# A helical minibinder against a PaaX-like C-terminal domain

A surface that mixes charged and nonpolar groups poses a double problem: a partner has to cover the hydrocarbon while compensating any charges it shields from water. The site on this PaaX-like C-terminal domain-containing protein, from the Patescibacteria group, was such a surface, with an acidic loop and helices bearing both basic and aliphatic side chains.

Target sequence: MKLLKKKLLFCLDLGVEPEYQSYEFLYLRLSEYEPGSVRDAAVRLEKAGLIDKIVRNNQSYFRLTGLGREQLAKKAGLWDRIWRLVIVNDSQGQSRMLSSGLRSLGYKRVTRGVYVTPFKVSEQTKQLFLDHKWQNMAQIIESRRLIMSDDQQWARRLWGLEIQAQKYADFVNFSERLLKMGRKNFSLLKQSKGGFKTALDKYFSLIVSDPGLPRKLLPPDWQAEEAKELFNRLMVLAKTAGI

Starting minibinder, 69 residues: SQEEEEDMEMMRGLMKILRKLMERLRENPDDEFARRKAKTVIVVALENAEEMGDEEKIAELEAIKAEVQ

Predicted structure:
């Protein structure tokens, strides 16, 4: 899923009250994007069934559907201990489109022409290749075993999980301090529109860079759930402060 | 007293949001949006009420928390 669409779904999940949110709500929180791009993303997400639209007084309002919430909460289930490898012979110069398609399915590039994922996406990968007529350029291999490293070490290296875990820890510390400050000085909080935008941008960076790997592949100090809970509390404070 | 005014303003805003969510939830007990958001607002509101020492508000919020469960 493209970055803007992912951020838009998250913006709708941030809504405390009301459930349906306007384009103005989205533009304010996605201000680094052109309004036209935000509108196009909303249209595409609605077509995909991930958000709903209602129209009131000739204005559009949006909320997450159940499918949209599932997309945001998407966790890899129990890992089946299978690595899926794609080996590509890209003599035709298709690598940008193929790489983009594989990345959207959760593959990580190991090296040129070699991609890997722990996700159960072999059928979706096959369909991607059939849809683009790439079946003669690529092979999908399932393997249960690594020889030169264990699964956790390989995942850590490929997805930079130690760096990501540190980013979560830093955000948790930042969010705890901001929450404490906001409770002690509500007037200052109300004037801190930039501080909440900074928190939103930091959290967006985290969710974008989080690969969503199965728990067995994650480091033990993975604070994604704690970061999410603290961020939800920050958004309640932002709502009360009129931000 | 400025601190007290700020605490009361924050509590008023939190309770306004919570009331709207609870109206939704009472009308439709299967409203997962209202239930989920009400739980988060209750956490924040209880922290504020405890800091204020507002025992009546704490009791009110604990009752609402029990209803949402």
């Amino acid at each position: 899923m493209k970055l803007l669409k992912k951020k838009l779904l998250f913006c709708l999940d941030l809504g405390v009250e009301p459930e349906y949110q306007s384009y103005e709500f989205l533009y304010l929180r996605l201000s680094e994007y052109e309004p036209g791009s935000v509108r196009d993303a909303a249209v595409r997400l609605e077509k995909a069934g991930l958000i709903d639209k209602i129209v009131r007084n000739n204005q559009s309002y949006f909320r997450l559907t159940g499918l949209g919430r599932e997309q945001l909460a998407k966790k890899a289930g129990l890992w089946d201990r299978i690595w899926r490898l794609v080996i590509v012979n890209d003599s035709q110069g298709q690598s940008r489109m193929l790489s983009s398609g594989l990345r959207s399915l959760g593959y990580k590039r190991v090296t040129r022409g070699v991609y890997v994922t722990p996700f159960k996406v072999s059928e979706q990968t096959k369909q991607l290749f059939l849809d683009h007529k790439w079946q003669n350029m690529a092979q999908i291999i399932e393997s249960r075993r690594l020889i030169m490293s264990d699964d956790q070490q390989w995942a850590r290296r490929l997805w930079g999980l130690e760096i990501q875990a540190q980013k979560y820890a830093d955000f948790v510390n930042f969010s705890e301090r901001l929450l404490k400050m906001g409770r002690k000085n509500f007037s200052l909080l109300k004037q801190s529109k930039g501080g909440f935008k900074t928190a939103l941008d930091k959290y967006f960076s985290l969710i974008v860079s989080d690969p969503g790997l199965p728990r067995k592949l994650l480091p033990p100090d993975w604070q994604a759930e704690e970061a999410k809970e603290l961020f939800n509390r920050l958004m309640v404070l932002a709502k009360t402060a009129g931000i | 007293s400025q601190e007290e005014e700020e605490d009361m303003e924050m509590m008023r805003g939190l309770m306004k949001i919570l009331r709207k969510l609870m109206e939704r939830l009472r009308e439709n007990p299967d409203d997962e949006f209202a239930r989920r958001k009400a739980k988060t607002v209750i956490v924040v509101a209880l922290e504020n009420a405890e800091e204020m020492g507002d025992e009546e508000k704490i009791a009110e919020l604990e009752a609402i928390k029990a209803e949402v469960q």

All structures were computed, and every verdict on binding came from a prediction about the interface, not a measurement. Each mutant was made from the incumbent, the best design up to that point, and compared with it.

## The acidic loop and the helical face

In the binder's first helix, Arg24→Gly was predicted to disfavor binding. The arginine had lain against target Glu19 and formed a salt bridge with it. The mutant could not be placed reliably, but glycine offers no charge partner and tends to destabilize helices, either of which may have mattered.

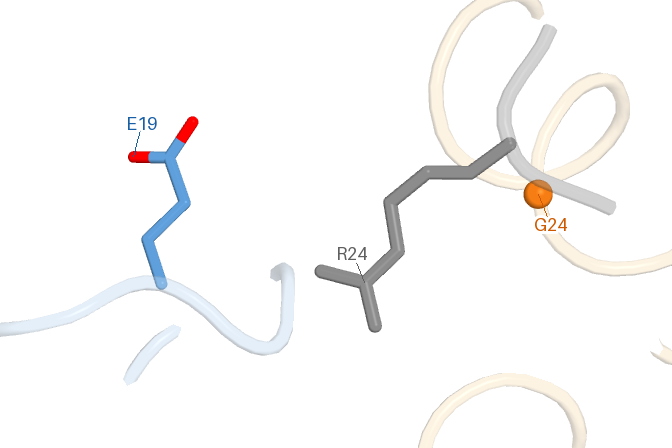
Arg24→Gly beside target Glu19, with the old side chain in gray, the new one in orange and the target in blue. The close-ups each come from a single predicted structure, whose polar contacts are dashed; the text counts only contacts that most of the models share.

The next mutant combined Val44→Tyr and Glu51→Asn in the second helix. Here the edits lowered predicted binding sharply. Val44 had nestled among target Arg233, Val236 and Leu237, whereas Glu51 had only grazed target Arg183 and Lys184. Crowding by the tyrosine ring was plausible, although no dependable structure emerged and neither edit was tested alone.

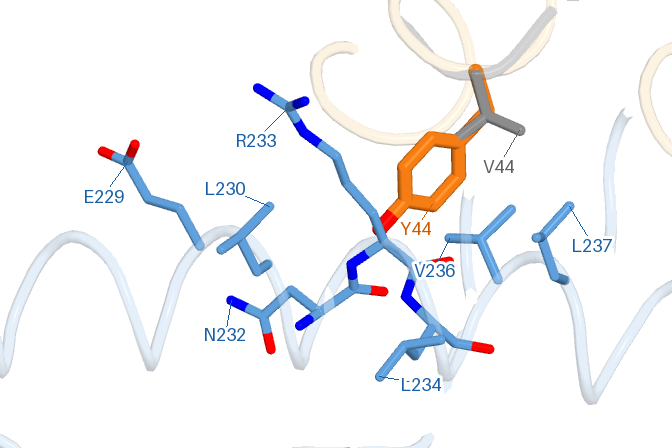
Val44→Tyr laid onto the earlier pose, near target Arg233, Val236 and Leu237.

With Phe33→Glu and Thr40→Val, modelled binding weakened greatly. Phe33 had covered target Val16 and Glu19, and Thr40 had met target Asn232, Arg233 and Val236. The pair introduced a charge beside the acidic loop and removed a hydroxyl facing the target helix. Their separate effects, like the mutant's placement, remained uncertain.

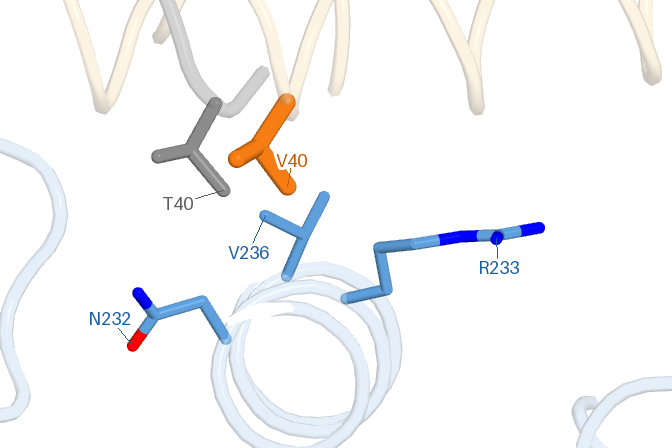
Thr40→Val with target Asn232, Arg233 and Val236.

The binder with Arg36→Ser was expected to bind less avidly than the incumbent. Arg36 had paired with target Asp13 while lying near the like charge of target Arg69. No reliable complex was obtained, but the result suggested that the arginine contributed more than that repulsion cost.

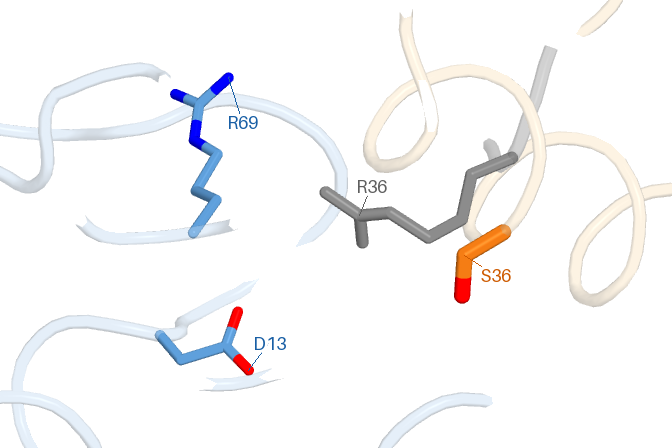
Arg36→Ser with target Asp13 and Arg69.

## The patch around target Val16

Phe33→His on the binding face disfavored association in the prediction. Histidine kept an aromatic ring, though a smaller and more polar one than the phenyl that had rested on target Val16 and Glu19. Its contacts were unresolved, but aromaticity alone appeared insufficient.

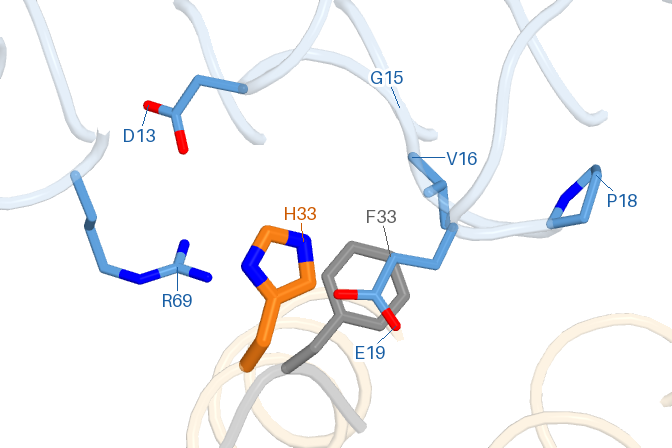
Phe33→His laid onto the earlier pose, near target Val16, Pro18 and Glu19.

At the same position, Phe33→Asp lowered computed binding and left the binder's placement in doubt. A short carboxylate would probably cover target Val16 poorly and could repel target Glu19.

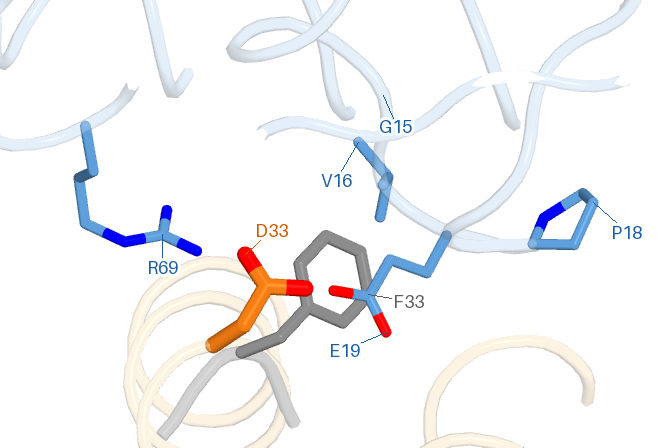
Phe33→Asp laid onto the earlier pose, near target Val16, Glu19 and Arg69.

With Leu21→Met and Phe33→Thr, predicted binding weakened. Leu21 had leaned on target Glu17, so both edits altered side chains that touched the acidic loop. Poorer packing was a reasonable inference, though there was no trustworthy structure to check it against and the loss could not be assigned to either edit.

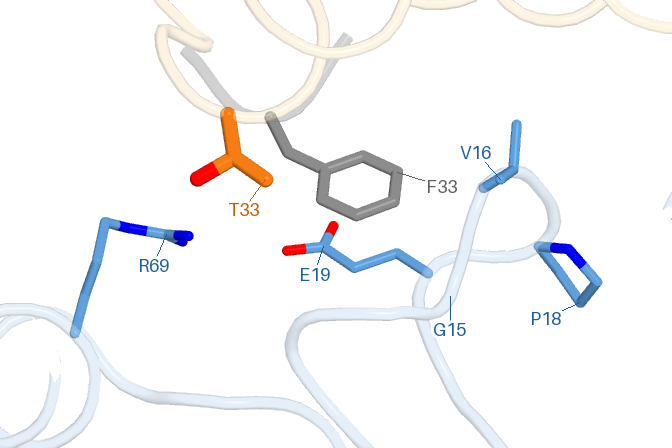
Phe33→Thr laid onto the earlier pose, near target Gly15, Val16 and Glu19.

## Nonpolar contacts on the two binder helices

The binder with Met10→Leu was expected to bind more avidly than the incumbent, and it replaced the starting design. Methionine had touched target Phe186. Leucine kept that contact and also reached target Arg183, Leu237 and Thr240, suggesting that its branched, less flexible side chain fitted better between the target helices.

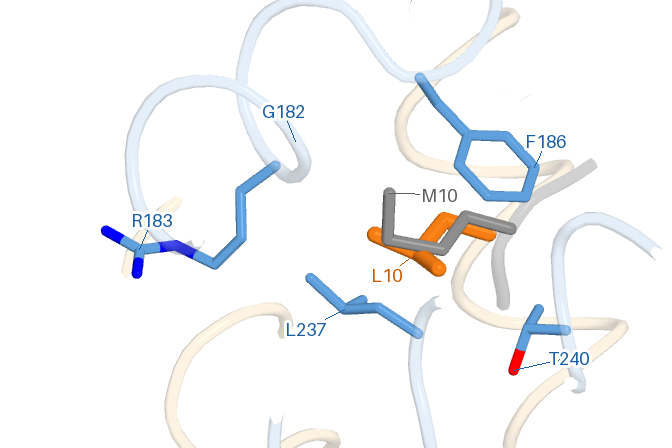
Met10→Leu among target Arg183, Phe186, Leu237 and Thr240.

In this background, Phe33→Glu lowered predicted binding steeply. The incumbent's ring had lain across target Gly15, Val16 and Glu19, while the mutant found no convincing placement. Glutamate was thus damaging even without the edit at binder position 40, probably because it exchanged nonpolar cover for negative charge beside an acidic loop.

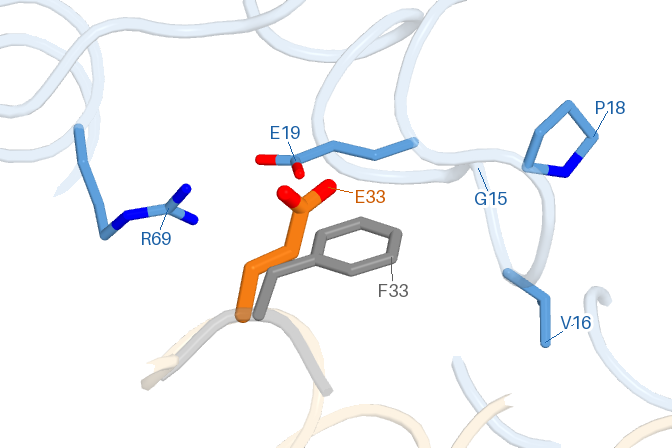
Phe33→Glu laid onto the earlier pose, near target Gly15, Val16 and Glu19.

## The target segment from Arg183 to Ser187

Glu6→Asp and Glu51→Asp together favored binding in the model, and both were carried forward. Asp6 preserved hydrogen bonds to the backbone of target Phe186 and Ser187 and to the serine side chain, and added packing against Phe186. Binder Glu51 had by now formed a salt bridge with target Arg183, which aspartate retained.

Elsewhere, binder Gln2 gained a hydrogen bond to target Ser187, while binder Ile17 and Val44 lost touch with target Lys239 and Leu237, respectively. The shorter acids may have held the same partners at a smaller cost in flexibility, but neither could be credited alone.

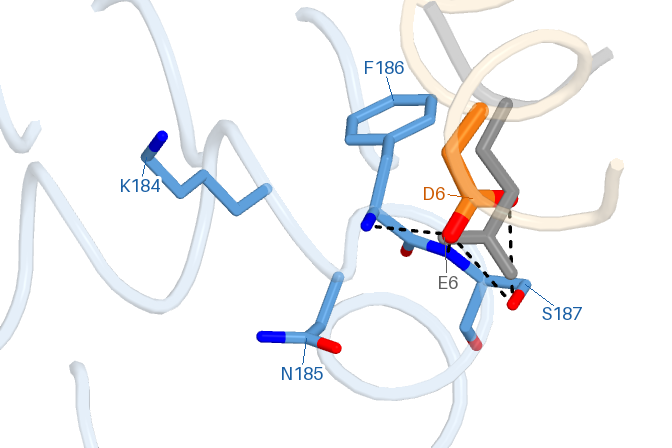
Glu6→Asp beside target Lys184, Asn185, Phe186 and Ser187.

With Asn48→Ala, predicted binding improved, and this mutant became the incumbent. The asparagine had made no persistent contact, and alanine merely brushed target Arg183. Binder Glu47 gained packing against that arginine, while binder Leu10 drew away from target Leu237 and Thr240. These shifts did not clearly explain the gain, to which alanine's preference for helices may have contributed.

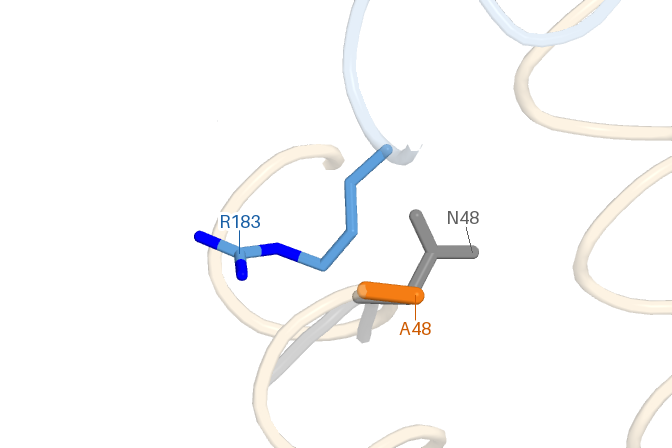
Asn48→Ala beside target Arg183.

The binder with Asp6→Tyr was expected to bind less avidly than the incumbent. Tyrosine still touched and hydrogen-bonded to target Ser187, but gave up the packing on Phe186 and the bonds to the backbone of both residues. New packing between binder Arg24 and target Glu19 did not make up the difference. Since glutamate and aspartate had both engaged that backbone, the site appeared to prefer a carboxylate.

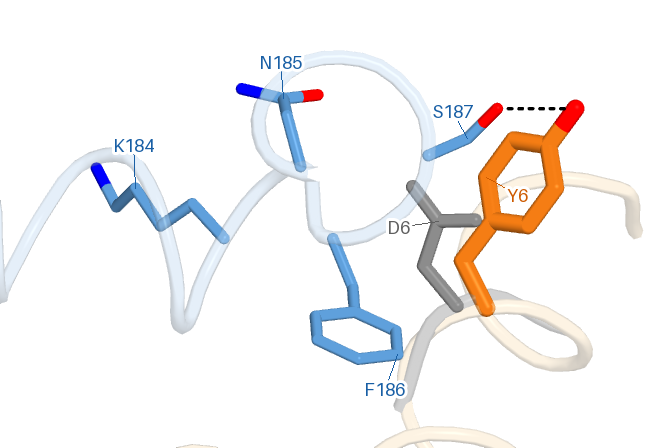
Asp6→Tyr beside target Asn185, Phe186 and Ser187.

## From target Glu19 across to Arg233

Phe33→Tyr within the binding region was predicted to disfavor binding. The ring left target Val16 and Glu19 for target Pro18 and Arg69. Binder Lys20 also parted from target Glu17, and binder Arg24 lost its salt bridge to target Glu19. An added hydroxyl was apparently enough to disturb the fit along the loop.

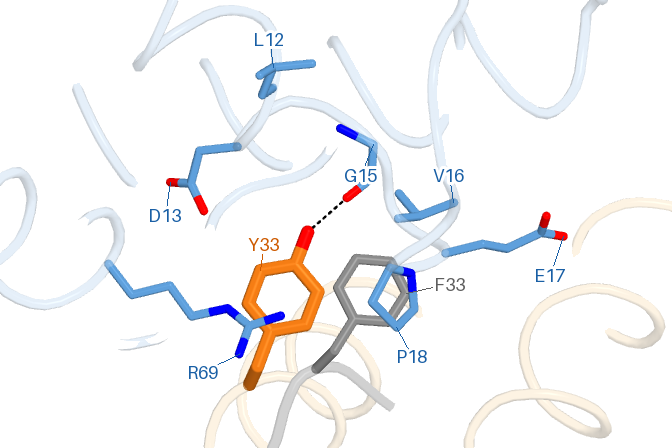
Phe33→Tyr with target Val16, Glu17, Pro18 and Arg69.

Here Phe33→Thr, now on its own, lowered modelled binding. Threonine lay against target Arg69 and hydrogen-bonded to it, but no longer covered target Val16 or Glu19, and binder Lys37 lost its bond to the backbone of target Asp13. The new polar contact seemed a poor exchange for the phenyl ring's packing.

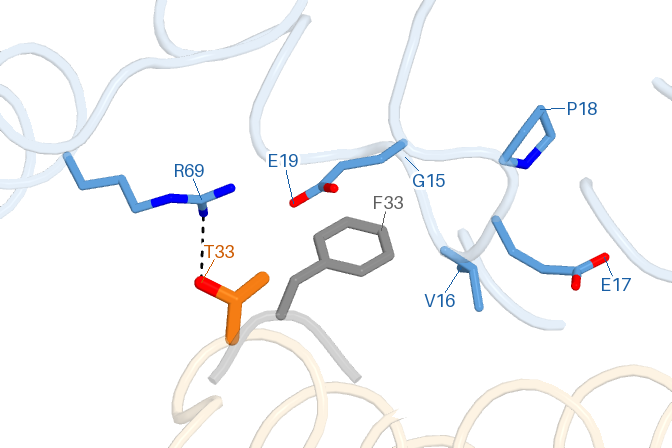
Phe33→Thr with target Val16, Glu19 and Arg69.

With Arg24→Glu, computed binding weakened severely. The salt bridge to target Glu19 disappeared, and the new glutamate found no lasting partner. Binder Lys20 lost target Glu17, and binder Phe33 lost target Val16 and Glu19. Repulsion between like charges had probably loosened this whole side of the interface.

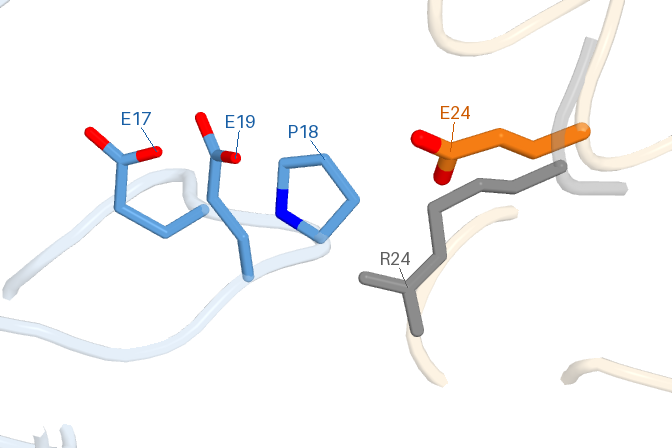
Arg24→Glu with target Glu17, Pro18 and Glu19.

The binder with Val44→Trp and Glu47→Gln was expected to bind far less avidly than the incumbent. Val44 had fitted against target Arg233 and Val236, and Glu47 had formed salt bridges with target Arg183 and Arg233. The mutant gave no credible complex. The bulk of the indole, the loss of charge, or both could have been responsible.

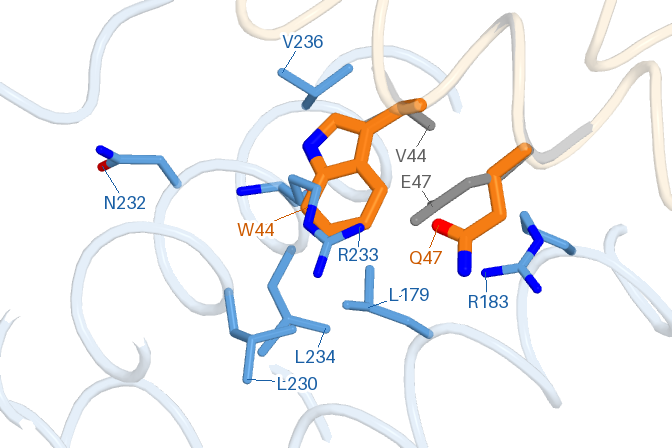
Val44→Trp and Glu47→Gln laid onto the earlier pose, near target Arg183, Arg233 and Val236.

## The interface as a whole

The best design carried Glu6→Asp, Met10→Leu, Asn48→Ala and Glu51→Asp. Its interface was modelled with confidence, and its predicted binding was far better than that of the starting design.

Final sequence: SQEEEDDMELMRGLMKILRKLMERLRENPDDEFARRKAKTVIVVALEAAEDMGDEEKIAELEAIKAEVQ

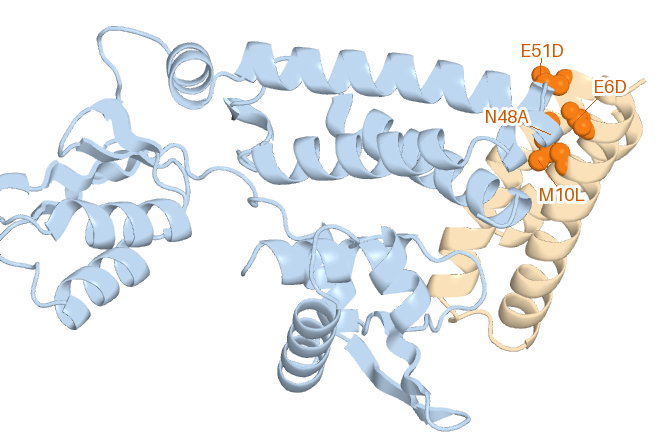
The final complex, with the target in pale blue, the binder in pale orange and the side chains that differ from the start as orange spheres.

Along target Arg183 to Ser187, the predictions favored a binder with a carboxylate at position 6 to engage the backbone, leucine at 10 against target Phe186, and alanine at 48. Aspartates at 6 and 51 were favored as a pair, and the acids at 47 and 51 met target arginines. At the acidic loop, the predictions favored binder Arg24 and Arg36 opposite target Glu19 and Asp13, with Phe33 over target Val16. Every replacement tried for that ring was more polar, and each fared worse.

The changes to avoid, on this computed evidence, were polar groups at binder position 33, tyrosine at 6, loss of either arginine and especially charge reversal at 24. Compact Thr40 and Val44 remained against the target helix, and large aromatics at 44 were disfavored, although those positions were changed only alongside other edits.